The target is an SCP domain-containing protein from Glomerellales, and the binder is an 85-residue minibinder.

Target sequence: MQSAALEAHNIHRLNNSAPALEWGSDYAGYALQTAQTCVFEHDLTPGGGGYGQNLAMWGATDGDSLGAAKAVSQATTNMWYNGELNLYSPNFYGGEPDMSNFMQWGHYTQVVWVDTTTLGCAVHFCEKGTMDPNMGVWYTVCNYFPAGNMQGAFAKNVLPPGNAPTVTA

Starting binder: MKIPVKYKDDGLVPIAAVLSALAQIRRVAREELPEEKRRRVFANLPELTEKLKKTKSSREAFSLINAFLKELGVDLEFELVEEEQ

Folding the sequences together gives this model.
Amino acid sequence: MQSAALEAHNIHRLNNSAPALEWGSDYAGYALQTAQTCVFEHDLTPGGGGYGQNLAMWGATDGDSLGAAKAVSQATTNMWYNGELNLYSPNFYGGEPDMSNFMQWGHYTQVVWVDTTTLGCAVHFCEKGTMDPNMGVWYTVCNYFPAGNMQGAFAKNVLPPGNAPTVTA
Amino acid sequence: MKIPVKYKDDGLVPIAAVLSALAQIRRVAREELPEEKRRRVFANLPELTEKLKKTKSSREAFSLINAFLKELGVDLEFELVEEEQ
């Protein structure tokens, strides 16, 4: 899971001119505490906060065969980067974005946040009846330090994507 | 009740901290408040959320959140504290 999370983030960070992330086991431990709640809400209580956070869930319609490595790769690449980069208006680069649609692109901006140096992720399989009443859920939590998505700091931290081919996980 | 919210040396507070605080307000309203206060909190959260989208900083966002809680008589406050080194 650790190498899959780093590889997925660092491919996209390279395309957006951001330095590669390194692993932070403390932040991964905090991510596991959040993921084990099986509650799909931001949660900075582990470790007392001070970090950024991305959340994703994937419903297990074919049982529990997905696995942690694929869950974090799909969350990072398919959902947070590919699903959101075109929702961050081209006019936002070089300045501060209009925040009214933050929830549509806020995962993308955290993935590529230049000043973030450290990544810690966890994936937890939430059994049927915990997060969702009707299916099991692969719950992915990634914590980021220093935190991204700081109002006033988007211009220097969210750089436009380059010409790398679209990847899929 | 006061809940600490850590911030960095530059005084900035991440948007994730605001989202975490809103999640805690929803939990408190569901689990700890009398039905009348719970209904008032949930009825007014959409308006608070729209106002938060217009804030220029997470510090301003927490000022609005604390004013909202005080106006509704909810015994909960988020206190910004500097992160210890």
């Amino acid at each position: 899971m650790q190498s899959a999370a780093l590889e997925a983030h660092n491919i996209h960070r390279l395309n957006n001119s951001a330095p590669a992330l390194e692993w932070g086991s403390d932040y991964a431990g905090y991510a596991l505490q959040t993921a084990q709640t099986c509650v799909f809400e931001h949660d900075l209580t582990p470790g007392g906060g001070g970090y950024g956070q991305n959340l994703a869930m994937w419903g297990a319609t074919d049982g529990d065969s997905l696995g942690a490595a694929k869950a974090v790769s799909q969350a990072t690449t398919n959902m947070w980067y590919n699903g959101e980069l075109n929702l961050y208006s081209p006019n936002f680069y070089g300045g501060e974005p209009d925040m009214s649609n933050f929830m549509q692109w806020g995962h993308y901006t955290q993935v590529v946040w230049v000043d973030t140096t450290t990544l810690g992720c966890a994936v937890h399989f939430c059994e049927k009846g915990t997060m969702d009443p009707n299916m099991g859920v692969w719950y992915t939590v990634c914590n980021y330090f220093p935190a991204g998505n700081m109002q006033g700091a988007f211009a220097k931290n969210v750089l436009p994507p380059g010409n790398a081919p679209t990847v899929t996980a | 009740m006061k809940i600490p919210v850590k911030y960095k040396d530059d005084g900035l507070v991440p948007i994730a901290a605001v989202l975490s605080a809103l999640a805690q307000i929803r939990r408190v309203a569901r689990e700890e408040l009398p039905e009348e206060k719970r209904r008032r909190v949930f009825a007014n959260l959409p308006e608070l959320t729209e106002k938060l989208k217009k804030t220029k900083s997470s510090r301003e966002a927490f000022s609005l959140i604390n004013a909202f809680l005080k106006e509704l008589g909810v015994d909960l406050e988020f206190e910004l504290v500097e992160e210890e080194q």

Every structure and binding effect here is computed, not measured: plausible, perhaps, but still only a prediction.

The first step is K53A, in the binder's second helix, and it is predicted to be neutral, so the starting design remains the running best. K53 rests its side chain against the target's S100. A53 gives that up, while its backbone hydrogen-bonds to Q151 of the target. One modest contact seems to be exchanged for another, which may be why the long, charged side chain isn't missed.

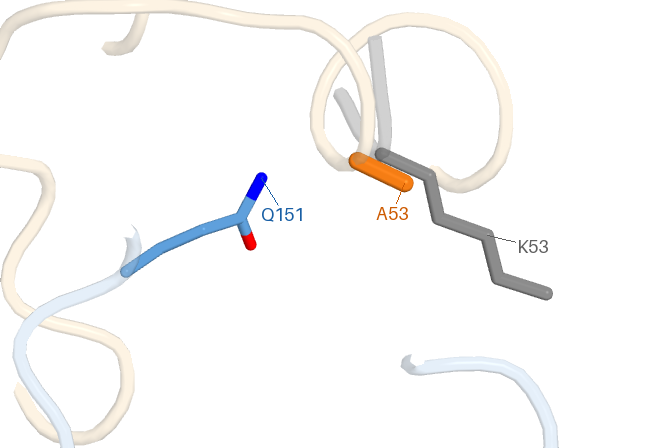
K53A, with the old binder laid onto the new pose: old side chain gray, new one orange, target residue Q151 blue. Throughout, dashed lines are the polar contacts of just the one model drawn; the description keeps to bonds found in a majority of the models.

Next comes K6M + P14S, one mutation in the first strand and one in the loop before the first helix. Predicted binding is improved, and the pair is carried forward. K6 reaches the backbone of the target's G47 with its side chain and lies against G48. M6 loses that side-chain hydrogen bond, but pairs backbone to backbone with G48 and also covers G49. At position 14, proline touches A147 and M150, and serine keeps only M150. Nearby, L12 picks up A153. The gain may come from the closer fit along the glycines, but the two mutations aren't separated, so neither gets the credit.

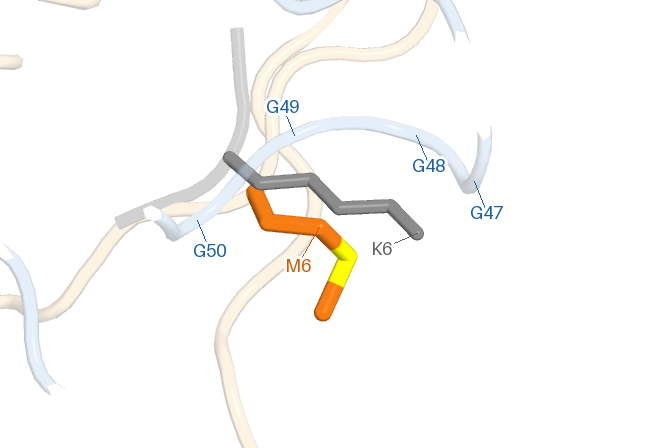
K6M in the first strand, beside target residues G47, G48, G49 and G50.

Now A16D + L19N, both on the first helix. The calculation finds no real difference, and the running best stays as it was. A16 sits against the target's L44. D16 leaves L44, touches G52 and uses its side chain to hydrogen-bond to the backbone of Q53. Position 19 rests on H42 as either leucine or asparagine. The new polar contact may simply offset the lost nonpolar one, though the pair can't say what each mutation does alone.

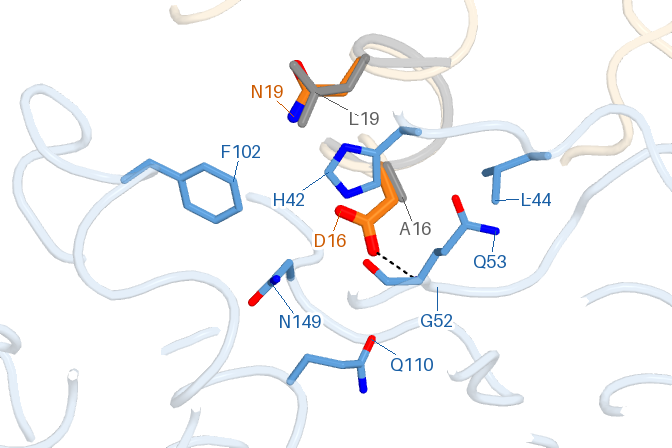
A16D and L19N on the first helix, with target residues H42, L44, G52, Q53, F102, Q110 and N149.

R26L, further along the same helix, is strongly disfavored by the calculation and is dropped. R26 forms a salt bridge with the target's E41. The model gives no reliable placement for the leucine variant, so its contacts can't be read. Still, leucine has no charge to offer a glutamate, and that loss is a likely reason for the drop.

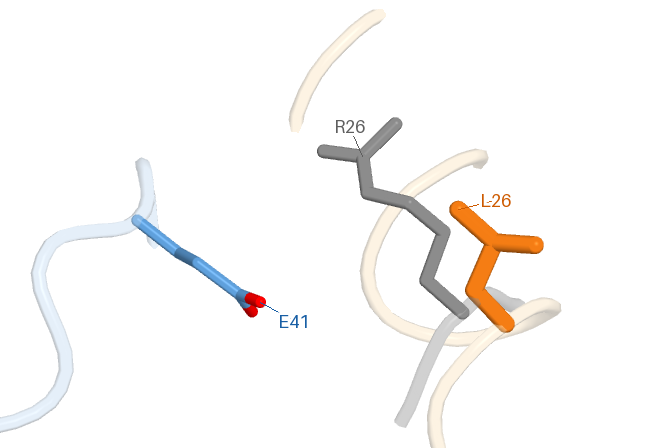
R26L on the first helix, with target residue E41.

The following step goes back to position 16 with A16T alone. It is predicted to bind better and becomes part of the running best. Where A16 reaches only L44, T16 touches H42, L44, G52 and Q53. Threonine is a little larger than alanine and carries both a methyl and a hydroxyl group, so it probably fills this spot more fully while tolerating its mixed surroundings. As a single mutation, it earns the credit itself.

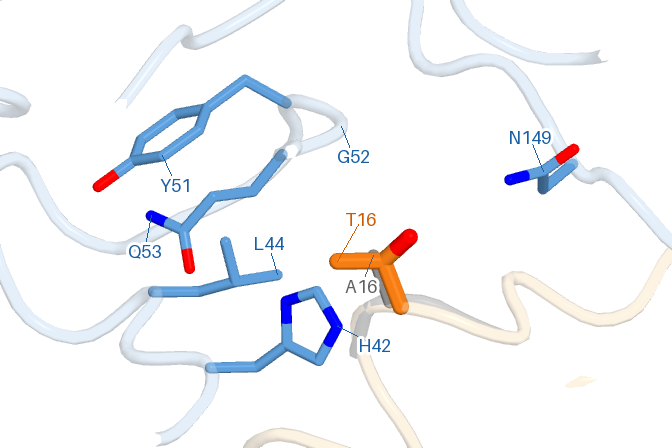
A16T on the first helix, with target residues H42, L44, Y51, G52, Q53 and N149.

Y7F + D10V changes the first strand and the loop after it. Predicted binding is much reduced, so the running best is unchanged. Position 7 has no lasting contact with the target as either tyrosine or phenylalanine, and D10 makes only a marginal one with M150, which V10 loses. Elsewhere, M6 lets go of G49 and L12 of A153, while Q24 gains a hydrogen bond to D43. These small shifts don't really explain so large a drop, and the pair leaves open which mutation is to blame.

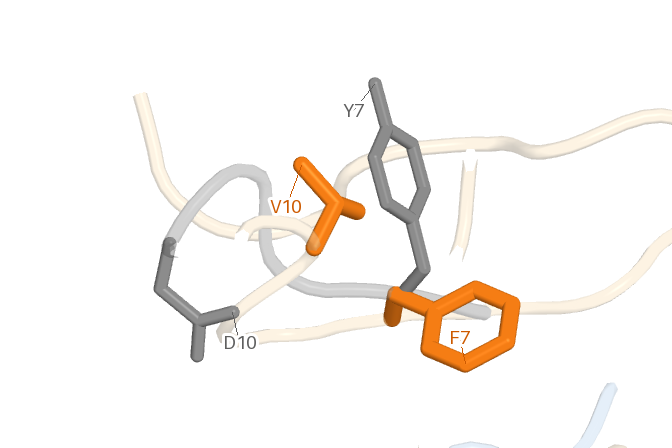
Y7F and D10V, with the old binder laid onto the new pose; no target residue is close enough to be drawn.

Y7F returns in Y7F + A17E, this time alongside a first-helix mutation. The pair is predicted to be deleterious, though less severely than the previous one, and is not kept. A17 only grazes L44. E17 sits firmly against it and adds a side-chain hydrogen bond to the backbone of G50, while M6 loses G48. On contacts alone this looks like a fair trade, so they don't account for the result. One possibility is the cost of placing a charge beside a nonpolar leucine.

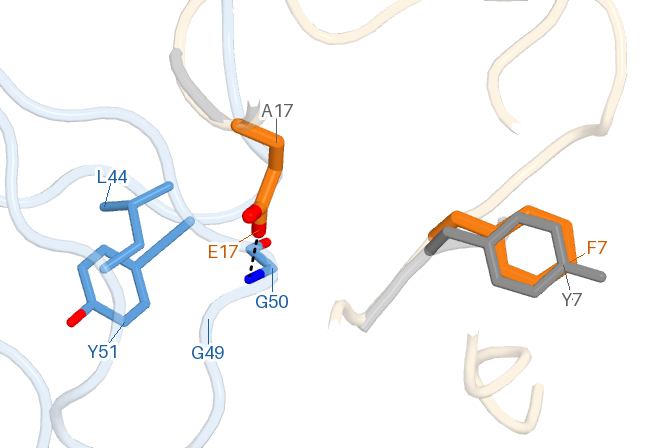
Y7F and A17E, with target residues L44, G49, G50 and Y51.

L12N + E83Q pairs the loop before the first helix with the tail end of the binder. It is predicted to bind far worse, and the running best stands. L12 nestles against M150, G152 and A153 of the target. N12 gives up all three for a side-chain hydrogen bond to the backbone of Q151. E83 has faint contact with G50 and F145, and Q83 gains a hydrogen bond to the backbone of G50. Meanwhile V13 loses its backbone pairing with Q151, and S14 its contact with M150. Swapping a nonpolar side chain for a polar one is a plausible cause, but E83Q is there too.

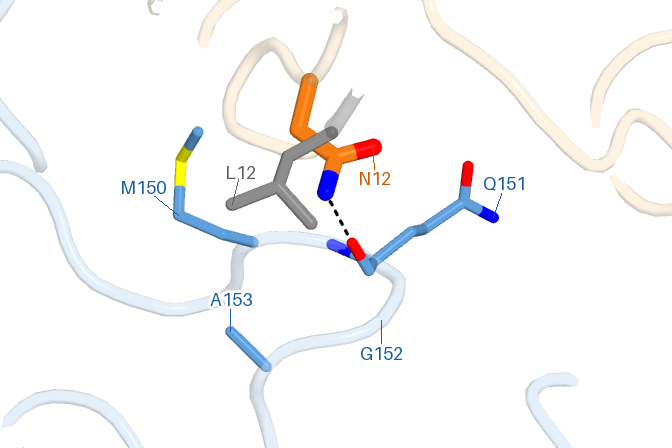
L12N in the loop before the first helix, with target residues M150, Q151, G152 and A153.

With R26Y + E83N, position 26 is tried again, and the outcome is once more strongly deleterious in the calculation. The pair is discarded. Y26 finds no lasting contact, so the salt bridge to E41 is gone, and the neighboring R30 loses its own salt bridge to the same glutamate. N83 also drops the faint contacts of E83. Tyrosine is large and aromatic but uncharged, so the missing positive charge is again the likeliest reason, with some doubt left by the second mutation.

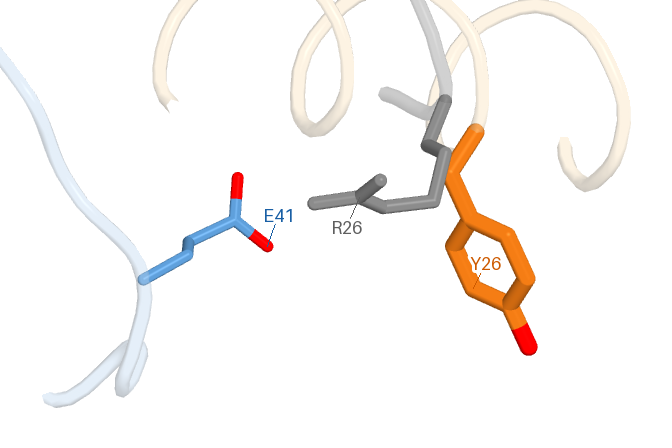
R26Y on the first helix, with target residue E41.

L12R tests position 12 by itself. Predicted binding is sharply reduced, and leucine stays. R12 still touches G152 and A153, and its side chain hydrogen-bonds to the backbone of G152, but contact with M150 is lost. In the strand, M6 trades G48 for G50. A long, charged side chain probably suits the neighborhood of a methionine poorly, and one extra hydrogen bond doesn't make up for it.

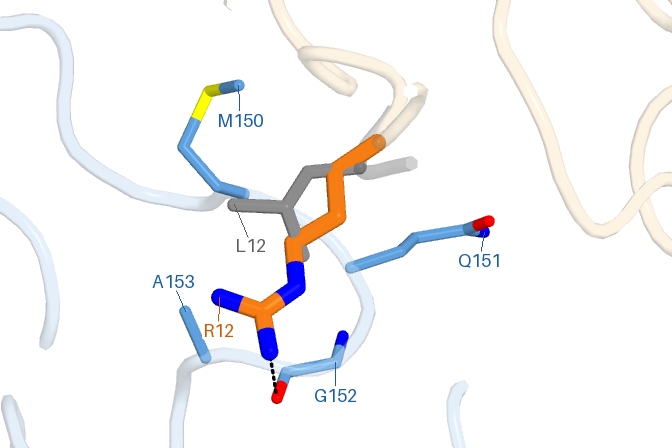
L12R in the loop before the first helix, with target residues M150, Q151, G152 and A153.

L12M is a gentler change at the same place, yet it too is disfavored, plainly rather than drastically. The running best keeps L12. M12 holds on to M150 but loses G152 and A153, and M6 again shifts from G48 to G50. Methionine is nonpolar like leucine, so polarity isn't the issue here. Its longer, more flexible side chain may just fit less snugly.

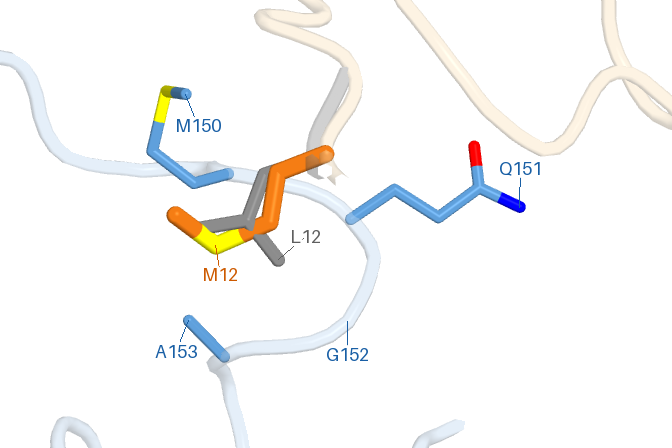
L12M in the loop before the first helix, with target residues M150, Q151, G152 and A153.

D10V now appears without a partner. Predicted binding falls a long way, and aspartate is retained. This shows that D10V is damaging by itself, so Y7F isn't needed to explain the earlier failure of the two together. V10 loses the marginal touch on M150, L12 loses A153 and I15 loses Q151. The contacts hint at a slightly disturbed loop, but don't fully explain the size of the effect.

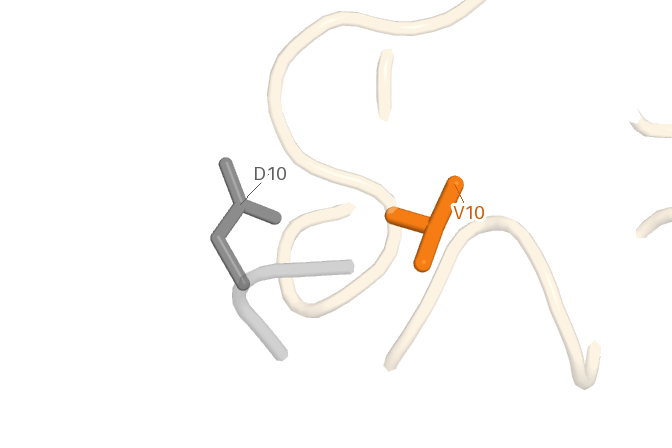
D10V in the loop after the first strand, with the old binder laid onto the new pose; no target residue is close enough to be drawn.

A23L + K53P alters both helices, and it is predicted to be severely deleterious, so neither mutation is kept. A23 sits against E41, and the backbone of K53 hydrogen-bonds to Q151. Neither replacement gets a trustworthy position in the model. Leucine may be too bulky beside E41, and proline tends to disrupt helices; K53A was neutral, so losing the lysine side chain is an unlikely culprit. The pair doesn't show which mutation does the harm.

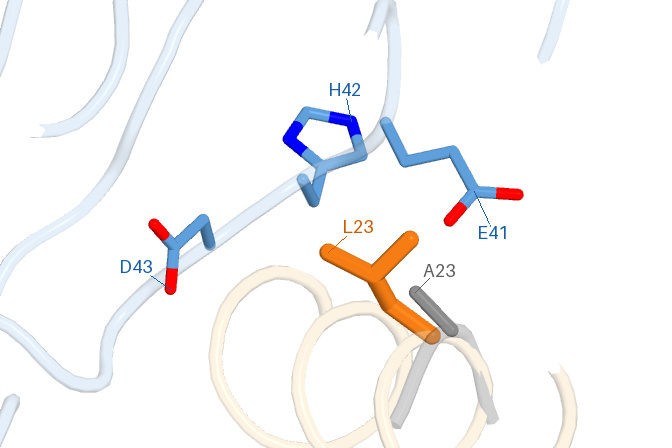
A23L, with the variant laid onto the earlier design's pose, and target residues E41, H42 and D43.

M6K + Y7F puts the original lysine back at position 6 and changes its neighbor. It is favored by the calculation and carried forward. K6 regains the side-chain hydrogen bond to the backbone of G47 while keeping what M6 has: the backbone pairing with G48 and the contacts with G48 and G49. F7, like Y7, has no lasting contact. The added hydrogen bond is a reasonable explanation, but Y7F could contribute within the binder, and the two aren't separated.

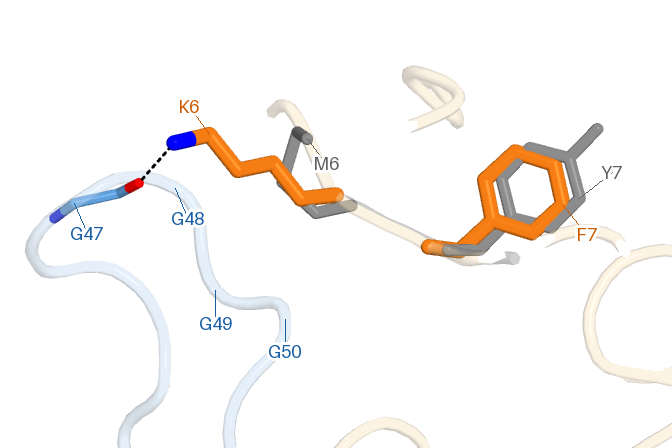
M6K and Y7F in the first strand, with target residues G47, G48, G49 and G50.

P46D, in the second helix, is predicted to be neutral, and proline stays. Neither residue has a lasting contact with the target, which fits the lack of any effect.

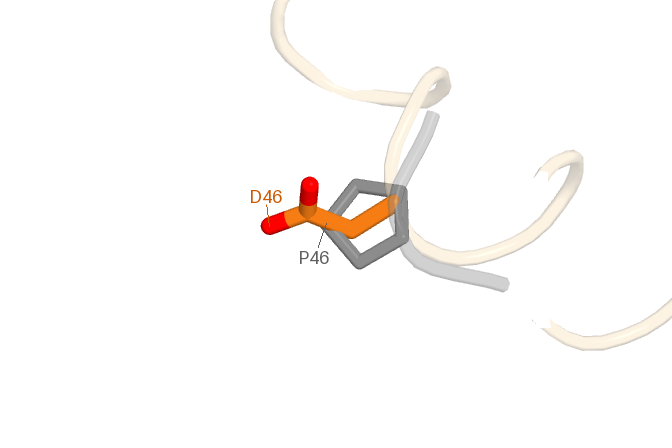
P46D in the second helix; no target residue is close enough to be drawn.

The overall best is therefore the design from the M6K + Y7F step. It differs from the start by Y7F, P14S and A16T, and is predicted to bind far better.

Final binder: MKIPVKFKDDGLVSITAVLSALAQIRRVAREELPEEKRRRVFANLPELTEKLKKTKSSREAFSLINAFLKELGVDLEFELVEEEQ

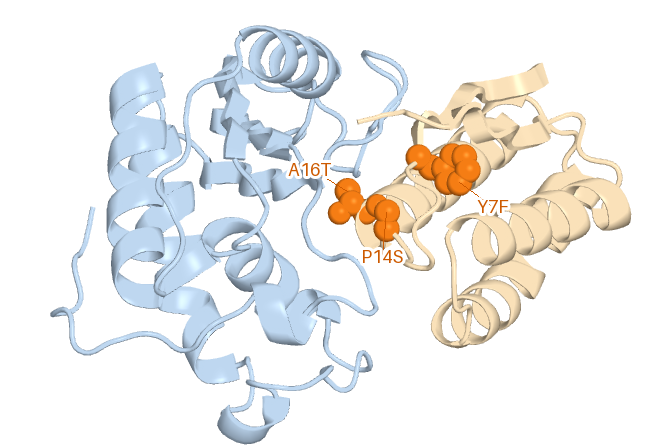
The whole final complex, target pale blue and binder pale orange, with the side chains that differ from the start as orange spheres.

So what does this target want from a binder? The predictions favor a positive charge facing E41: R26 and R30 both bridge to it, and both uncharged replacements at 26 fare far worse, one of them alongside a second mutation. They favor leucine at position 12, against M150, G152 and A153; asparagine, arginine and even methionine all score lower, though asparagine was tested only in a pair. Position 16 suits a small side chain that can touch both L44 and the G52–Q53 stretch, and threonine does this better than alanine.

Along the target's glycines, G47 to G49, a strand that pairs through its backbone looks useful. Lysine at position 6 adds a hydrogen bond there, but both mutations at that position came with partners, so its own worth is unsettled. I15, set among M99, F102, Q151 and F154, and S20, bonded to the backbone of L44, look important in the final model but were never varied.

As for what to avoid, keep D10, even though its contacts don't show why it matters. Be wary of a charge at 17 and of bulk at 23, remembering that both were seen only in pairs. Positions 46 and 53 look more forgiving, though proline at 53 remains suspect.